# Designing a minibinder for a Vibrio DUF1284 protein

The target is a DUF1284 domain-containing protein from Vibrio sp. SS-MA-C1-2.

Target sequence: MIKLRPHHLLCCLTFSGKGYTQAFIDNYYQIIGRLKKQEKVKIVASPDDICSPVCQDKSHHCFESRITARDQAVLEDFERYTDLHLKVDSIIEPNLLFNDEIQKFFKQDLIRTGCIDCQWKDLCDLEAENNFSSAVLNRKEV

Starting binder sequence: SPSLRAEVRRRIEEALAEVSPEQRMIRGQIEALGDILDRMPEDNSAASRRRLEKMLKLAEKLRAQL

Backbone model:
């Protein structure tokens, strides 16, 4: 079971193989591979399986109030625009999170309240405008 | 000298690690822009021009942060 915090539901849509460290990137590729194989997701409130390599080095970013606020904003957006009723501890199949309808909401800026202060936002906007074609999740060959 | 050898090793390791985590994140975004460009439709539409202009502006902004 893959543990994902809410704002990583959006980041997975745009992850293009670039990031903080090679260890972070390698772990992210592995998580996306498991998502493509439809391993179930558990929504968590704290550091998740994507953050794991960074937060074990005593990084405080994973627990900062602005990051927790991002997670809450994502859950509220999903409640407003989907019938998924996501909350902490929800277990859900990846194909309900990572599909054409969710990508459409992303492109329409309906579910991106949690992205407003993200340093990657402008890049993620461009990924979405280019139909997520560089995203690892959408690549035919991983 | 063993101490000089250790200092040479330390300088080599510093140079190999010269890119801070913040700089690595900026370089990663610049590389991702290249990936997007490679996958864009090859047309002269107004939408494609606007997208290319946004990409150029973002590349300049990111370069300035290096």
């Amino acid at each position: 079971m893959i543990k994902l915090r809410p704002h990583h539901l959006l980041c997975c849509l745009t992850f293009s193989g670039k990031g903080y460290t090679q260890a972070f990137i390698d772990n992210y590729y592995q998580i996306i591979g498991r998502l493509k194989k439809q391993e179930k997701v558990k929504i968590v409130a704290s550091p998740d399986d994507i953050c794991s390599p960074v937060c074990q080095d005593k990084s405080h970013h994973c627990f900062e109030s602005r990051i927790t606020a991002r997670d809450q904003a994502v859950l509220e957006d999903f409640e407003r625009y989907t019938d998924l009723h996501l909350k902490v501890d929800s277990i859900i199949e990846p194909n309900l999170l990572f599909n054409d309808e969710i990508q459409k909401f992303f492109k329409q800026d309906l579910i991106r309240t949690g992205c407003i202060d993200c340093q990657w936002k402008d890049l993620c906007d461009l990924e979405a405008e280019n139909n997520f074609s560089s995203a690892v999740l959408n690549r035919k060959e991983v | 000298s063993p101490s000089l050898r250790a200092e040479v090793r330390r300088r080599i390791e510093e140079a190999l690690a010269e890119v801070s985590p913040e700089q690595r994140m900026i370089r990663g975004q610049i590389e991702a822009l290249g990936d997007i460009l490679d996958r864009m439709p090859e047309d002269n539409s107004a939408a494609s021009r606007r997208r290319l202009e946004k990409m150029l502006k973002l590349a300049e902004k990111l370069r300035a942060q290096l």

All structures and binding effects here are computed predictions, not laboratory observations.

## Along the target's Asp122 to Asn130 stretch

What is the predicted verdict on p.Pro41Ser in the binder? Neutral: modelled binding is flat. The binder's Pro41 lies in a loop and only grazes target Asn130, and serine makes no lasting contact, so there is probably little to lose here. The starting design remains the parent sequence, the best so far and the one on which the next variant is built.

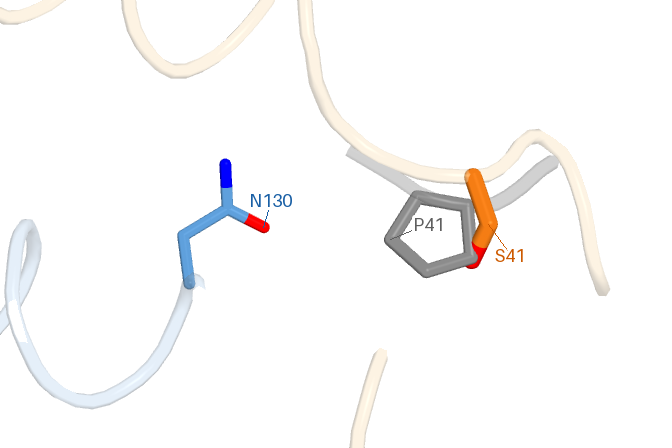
The binder's p.Pro41Ser near target Asn130, with the old side chain in gray, the new one in orange and target residues in blue. Throughout, dashed lines are the polar contacts of just the one model drawn; the text follows the consensus of the predictions, so the two can differ.

Is predicted binding lost with p.Lys54Phe? Yes, it declines. Lys54, on the binder's third helix, forms a salt bridge with target Glu129. The variant has no reliable docked model, but phenylalanine cannot pair with a carboxylate, which may explain the cost. Lysine stays.

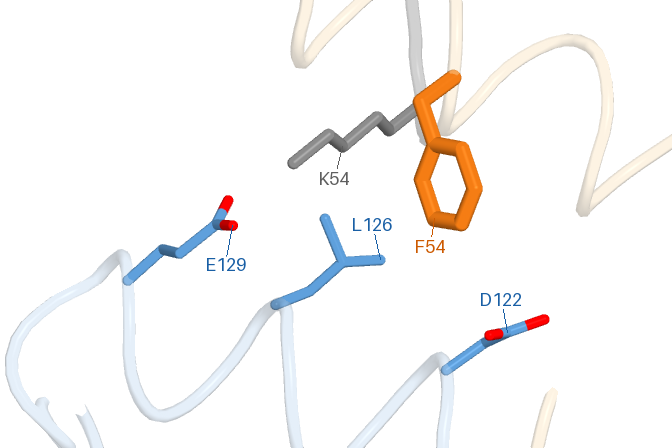
Replacement p.Lys54Phe with target Asp122, Leu126 and Glu129.

Should we expect p.Ala32Asp to keep, gain or lose binding? It is likely to lose binding, and is dropped. Ala32, on the binder's second helix, rests against target Leu123. Where the variant sits is uncertain, but a negative charge seems a poor neighbour for that leucine and for the target's nearby Glu127.

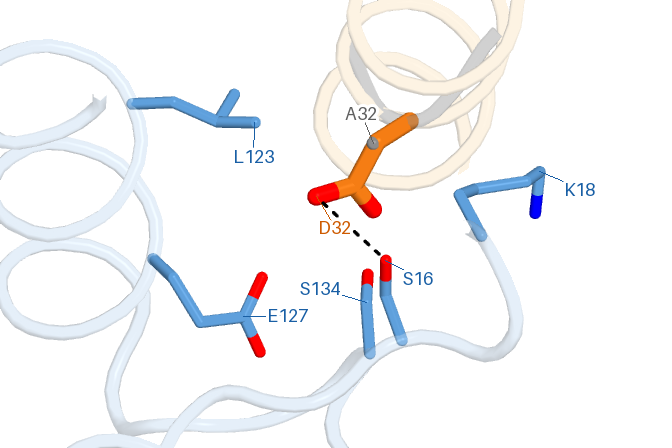
Replacement p.Ala32Asp with target Lys18, Leu123 and Glu127.

Is the p.Ile36Phe variant predicted to be a stronger or weaker binder than the parent sequence? Much weaker. Ile36, in binder helix 2, nestles against target Leu126, Glu127 and Asn130. With phenylalanine, no convincing complex emerges. Both side chains are hydrophobic, so the spot may depend on isoleucine's compact, branched shape. The replacement is discarded.

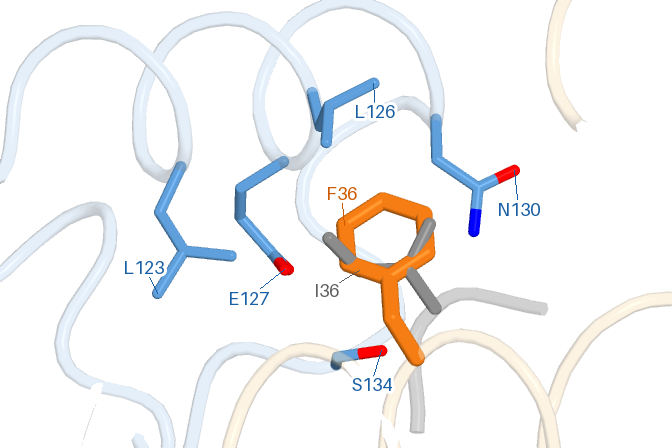
Replacement p.Ile36Phe with target Leu126, Glu127 and Asn130.

Does p.Leu58Tyr raise, reduce or preserve computed affinity? It reduces it. Leu58, in binder helix 3, lies against target Asp122 and Leu123. The variant cannot be placed with confidence, though a longer, rigid ring plausibly fits this surface less well. The parent sequence is unchanged.

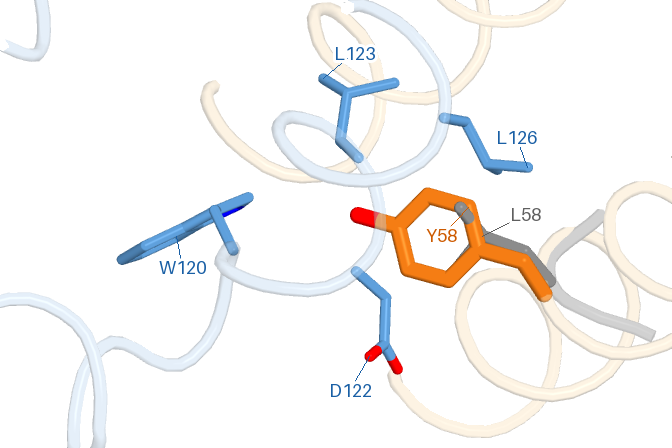
Replacement p.Leu58Tyr with target Asp122, Leu123 and Leu126.

## Near target Glu129 and Ser134, and the binder's tail

What verdict do the predictions give p.Arg51Leu? Favourable: modelled binding goes up. Arg51, in binder helix 3, donates a hydrogen bond to the backbone of target Glu129. Leucine gives that up and settles against target Leu126, Glu129 and Asn130, while the binder's Leu58 also reaches Leu126. Covering this hydrophobic target residue seems worth more than the hydrogen bond. This variant becomes the parent sequence.

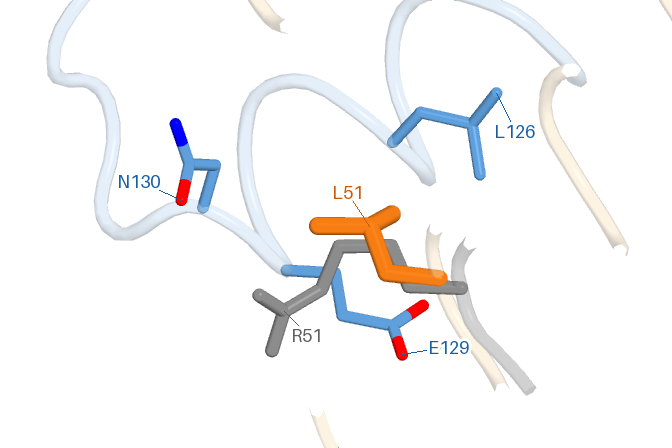
Replacement p.Arg51Leu with target Leu126, Glu129 and Asn130.

Does p.Arg39Ser cost any predicted binding? Yes, a great deal. Arg39, in binder helix 2, leans on target Ser133 and Ser134, close to the like charge of target Arg139. Serine would remove that repulsion, yet the variant finds no dependable position on the target. It may simply be too short to cover this loop, and it is not kept.

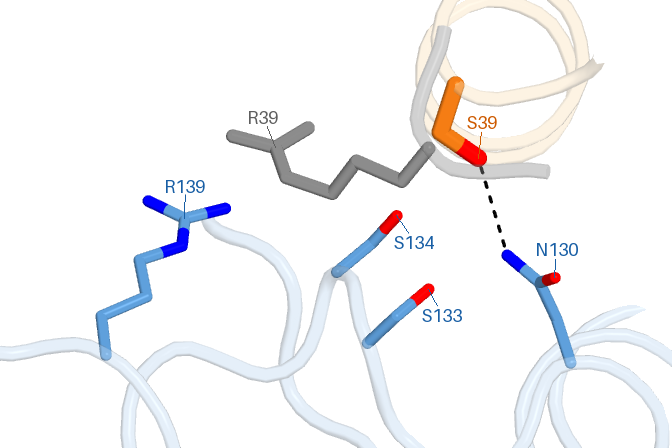
Replacement p.Arg39Ser with target Ser133, Ser134 and Arg139.

Is a variant with both p.Gln29Arg and p.Leu51Arg expected to keep, gain or lose binding? It is expected to lose heavily, and is set aside. Gln29, in binder helix 2, lies against target Trp120 and Leu123, and binder Leu51 covers target Leu126. The new complex is too uncertain to read. Restoring Arg51 undoes an earlier gain, and a charge at position 29 may add to the damage, though that replacement is not tested alone.

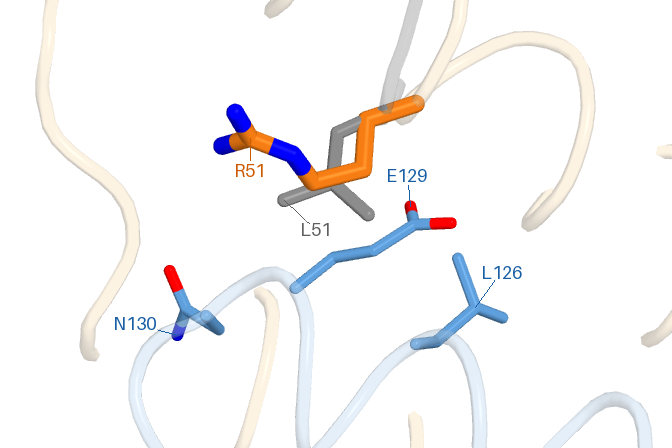
Replacement p.Leu51Arg with target Leu126, Glu129 and Asn130.

Does p.Leu66Ala make a stronger or weaker binder in the model? A far weaker one, with no trustworthy docking. Leu66 is the binder's last residue and has no stable contact with the target, so the contacts do not explain this result. An effect on the binder's own fold is conceivable. Leucine is retained.

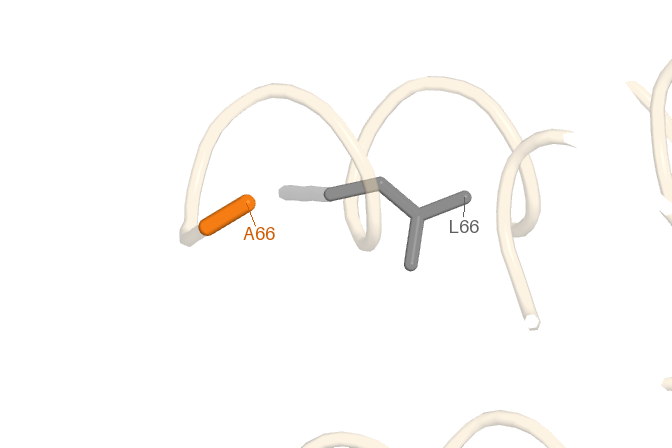
Replacement p.Leu66Ala, laid onto the earlier design's pose, with no target residue near enough to draw.

## Target Leu126 and the Lys18 loop

How would you class p.Ile36Asn together with p.Lys54His for predicted affinity? Strongly affinity-reducing. In the parent sequence, binder Ile36 contacts target Leu126, Glu127 and Asn130, and its backbone hydrogen-bonds to Asn130 and Ser134. Asparagine keeps the backbone bonds and the Leu126 contact, and adds hydrogen bonds to Glu127, Asn130 and Ser134. At binder position 54, histidine still touches Leu126, but the salt bridge to Glu129 becomes a hydrogen bond.

The new polar contacts apparently cannot make up for a lost hydrophobic side chain and a lost charge pair. The blame cannot be divided between the replacements, and neither is kept.

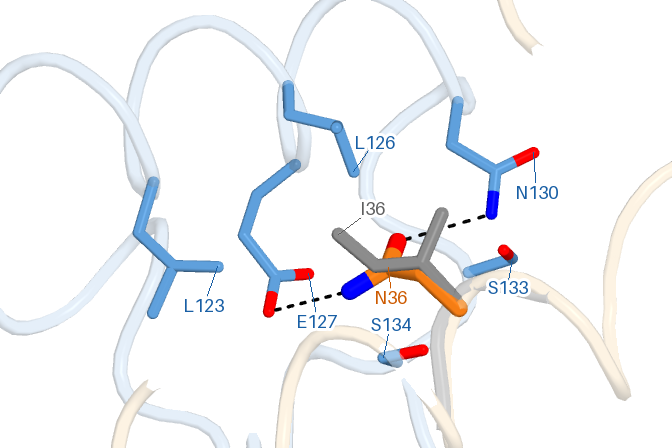
Replacement p.Ile36Asn with target Leu126, Glu127, Asn130 and Ser134.

What is the computed verdict on p.Glu31Met? Very unfavourable: predicted binding drops sharply. Glu31, in binder helix 2, lies against target Lys18 and forms a salt bridge with it. The methionine variant has no well-defined placement. Removing a negative charge near that lysine is a plausible cause, so glutamate stays.

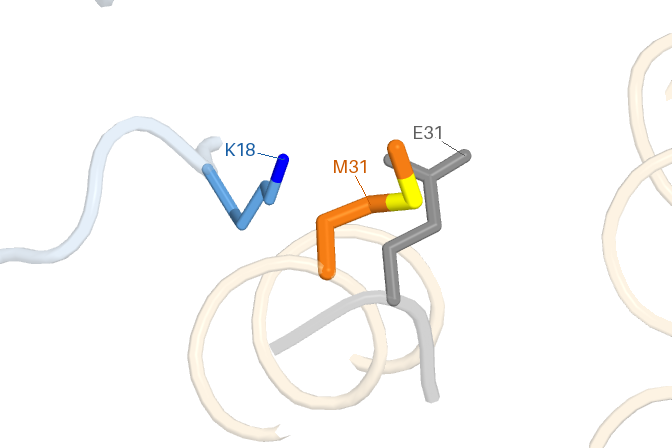
Replacement p.Glu31Met, laid onto the earlier design's pose, with target Lys18.

Is predicted binding lost with p.Leu58Tyr now that the binder carries Leu51? Yes, it declines again. Tyrosine touches the same target residues as leucine: Asp122, Leu123 and Leu126. Elsewhere, binder Met25 picks up target Gln119, but binder Leu33 loses target Leu123 and binder Lys54 loses target Leu126. The larger ring seems to disturb its neighbours' packing, and Leu58 remains.

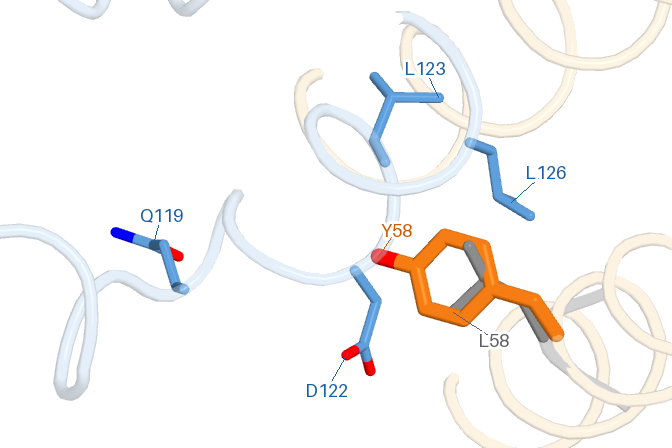
Replacement p.Leu58Tyr with target Gln119, Asp122, Leu123 and Leu126.

Should p.Asp35Pro with p.Ala47Phe be expected to keep, gain or lose binding? The pair is likely to lose a great deal, and is discarded. Asp35, in binder helix 2, makes a salt bridge with target Lys18 and a backbone hydrogen bond to target Ser134. Ala47, in binder helix 3, has no regular target contact. The variant yields no credible complex. Proline removes the charge and tends to break a helix, making it the likelier culprit, but the two effects are not separated.

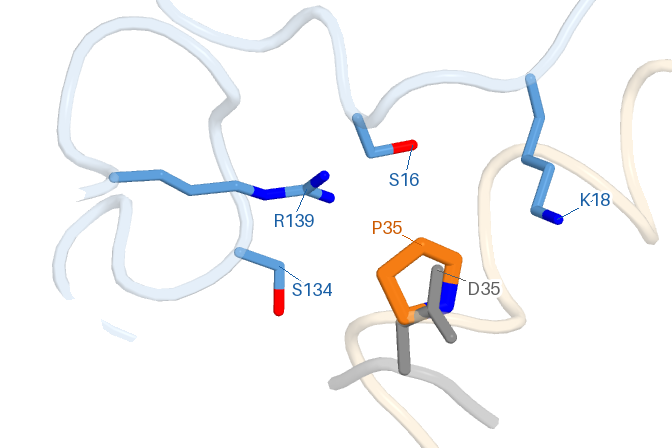
Replacement p.Asp35Pro with target Lys18, Ser134 and Arg139.

## The two ends of binder helix 2

Is p.Arg24Pro predicted to bind more strongly or more weakly than the parent sequence? More strongly. By this stage binder Arg24 only brushes target Gly19, Tyr20 and Thr21, and proline likewise just brushes Gly19 and Tyr20. Binder Ala32 gains contact with target Lys18, while binder Glu31 loses its salt bridge to that lysine, so this bridge is evidently not essential.

These contacts do not clearly explain the gain. Position 24 is near the start of the helix, where proline is more easily accommodated, and shedding a long, positive side chain may help. This variant is the new parent sequence.

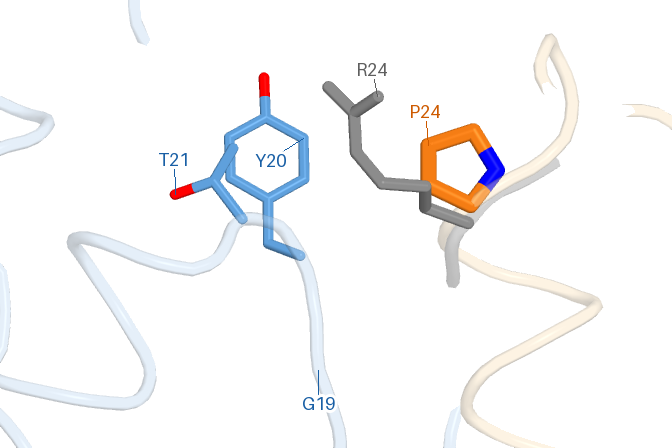
Replacement p.Arg24Pro with target Gly19, Tyr20 and Thr21.

Do p.Ser3Ala and p.Gly28Ala together enhance, reduce or preserve computed affinity? They leave it about the same. Position 3, in binder helix 1, makes no sustained target contact with either residue. In helix 2, Gly28 skims target Lys18, Gly19 and Trp120, whereas alanine's methyl group rests against them. Binder Pro24 also settles onto target Tyr20. The added contact seems too modest to matter, and neither replacement is carried forward.

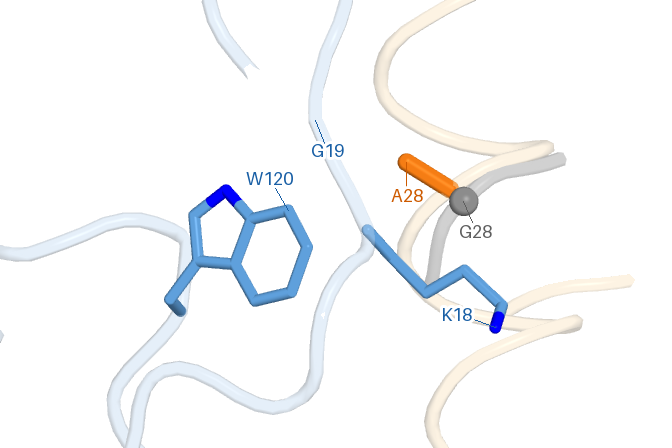
Replacement p.Gly28Ala with target Lys18, Gly19 and Trp120.

What verdict does the model give p.Arg39His? Neutral: predicted binding is level. Like arginine, the binder's histidine lies against target Ser133 and Ser134. It avoids the like-charge encounter with target Arg139 and adds a backbone hydrogen bond to target Asn130. Binder Pro24 gains contact with target Tyr20, but binder Asp35 loses its backbone bond to Ser134. Set beside the serine result, this suggests that position 39 needs bulk more than charge. The parent sequence stands.

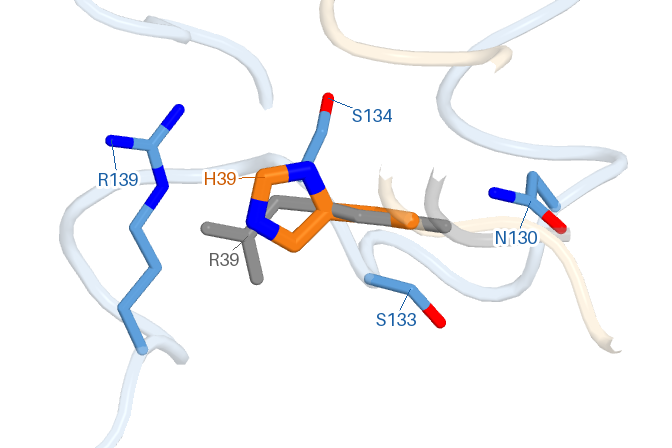
Replacement p.Arg39His with target Asn130, Ser133, Ser134 and Arg139.

Is predicted binding lost when p.Ala32Tyr and p.Arg39Tyr are combined? No, it is gained. Binder Ala32 touches target Lys18 and Leu123. Tyr32 gives up Lys18 but spreads across Ser16, Trp120, Leu123 and Glu127, and hydrogen-bonds to the backbone of target Thr14. Binder Tyr39 keeps the contacts with target Ser133 and Ser134 and lies against target Arg139, replacing a repulsive pairing with a neutral ring.

Around them, binder Asp35 trades its backbone bond to target Ser134 for a salt bridge with target Arg139. Binder Gln29 hydrogen-bonds to the backbone of target Gln119, and the backbone of binder Ile36 bonds to target Asn130. Broader coverage and better charge matching probably both contribute, although neither tyrosine can be credited alone. Both enter the parent sequence.

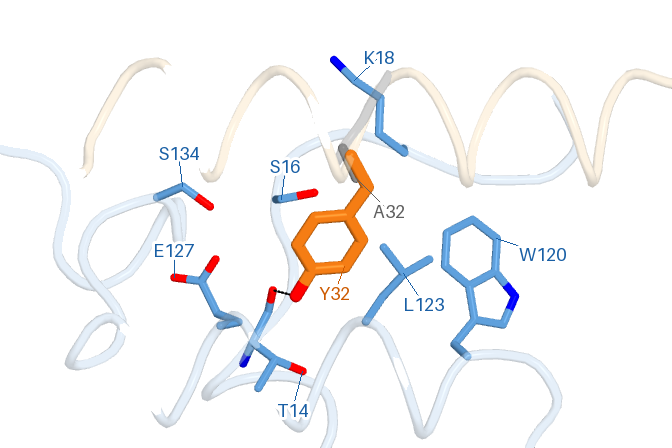
Replacement p.Ala32Tyr with target Thr14, Ser16, Trp120, Leu123 and Glu127.

Is p.Pro24Asp with p.Gly28Ser expected to keep, gain or lose binding? It is likely to keep it. Binder Pro24 makes glancing contact with target Tyr20, and aspartate has no persistent partner. Binder Gly28 skims target Lys18 and Trp120, while serine hydrogen-bonds to the backbone of target Gly19. This edge may be tolerant, or a small gain may offset a small loss. The parent sequence is retained.

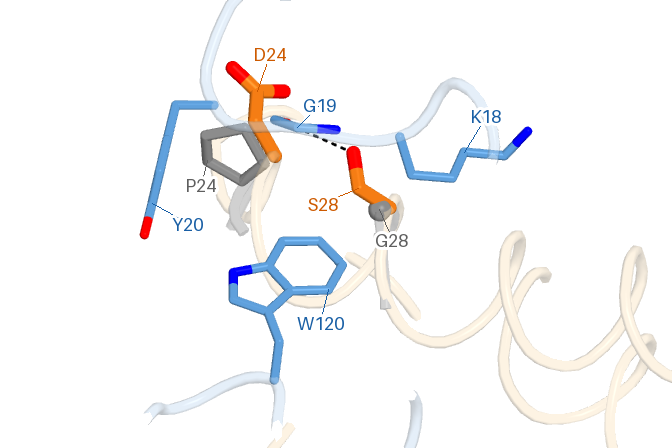
Replacements p.Gly28Ser and p.Pro24Asp with target Lys18, Gly19, Tyr20 and Trp120.

## The whole interface

The best design carries p.Arg24Pro, p.Ala32Tyr, p.Arg39Tyr and p.Arg51Leu. It is predicted to bind far better than the starting design, and its interface is modelled with confidence.

Final binder sequence: SPSLRAEVRRRIEEALAEVSPEQPMIRGQIEYLGDILDYMPEDNSAASRRLLEKMLKLAEKLRAQL

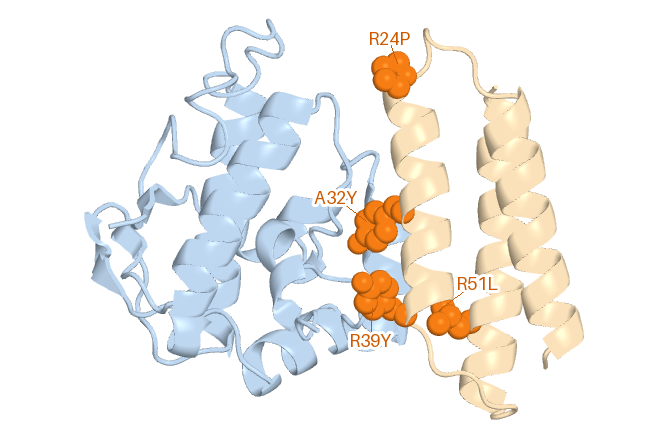
The final complex, with the target in pale blue, the binder in pale orange and side chains that differ from the start as orange spheres.

The predictions favour a binder that covers the target's helical Trp120, Leu123 and Leu126 with well-fitted, uncharged side chains. Binder Ile36, Leu51 and Leu58 gather on Leu126, while Met25, Gln29, Tyr32 and Leu33 cover Trp120 or Leu123. Shape appears to matter: branched aliphatic residues fare better than aromatic ones at positions 36 and 58, whereas position 32 has room for a tyrosine that reaches the target backbone. Position 39 seems to need a sizeable side chain against the target's Ser133 and Ser134 loop, with tyrosine favoured in company with Tyr32.

Around this core, the models favour complementary charges: binder Lys54 with target Glu129, binder Lys61 with target Asp122, and binder Asp35 with target Lys18 and Arg139. They also favour keeping binder Glu31 beside target Lys18, proline over arginine at binder position 24, and the terminal Leu66, although the reasons are less clear.

The predictions argue against aspartate at binder position 32, serine at 39, phenylalanine at 54 and a return to arginine at 51. From paired replacements, they also suggest avoiding arginine at 29, proline at 35 and asparagine at 36, however many hydrogen bonds that asparagine appears to offer.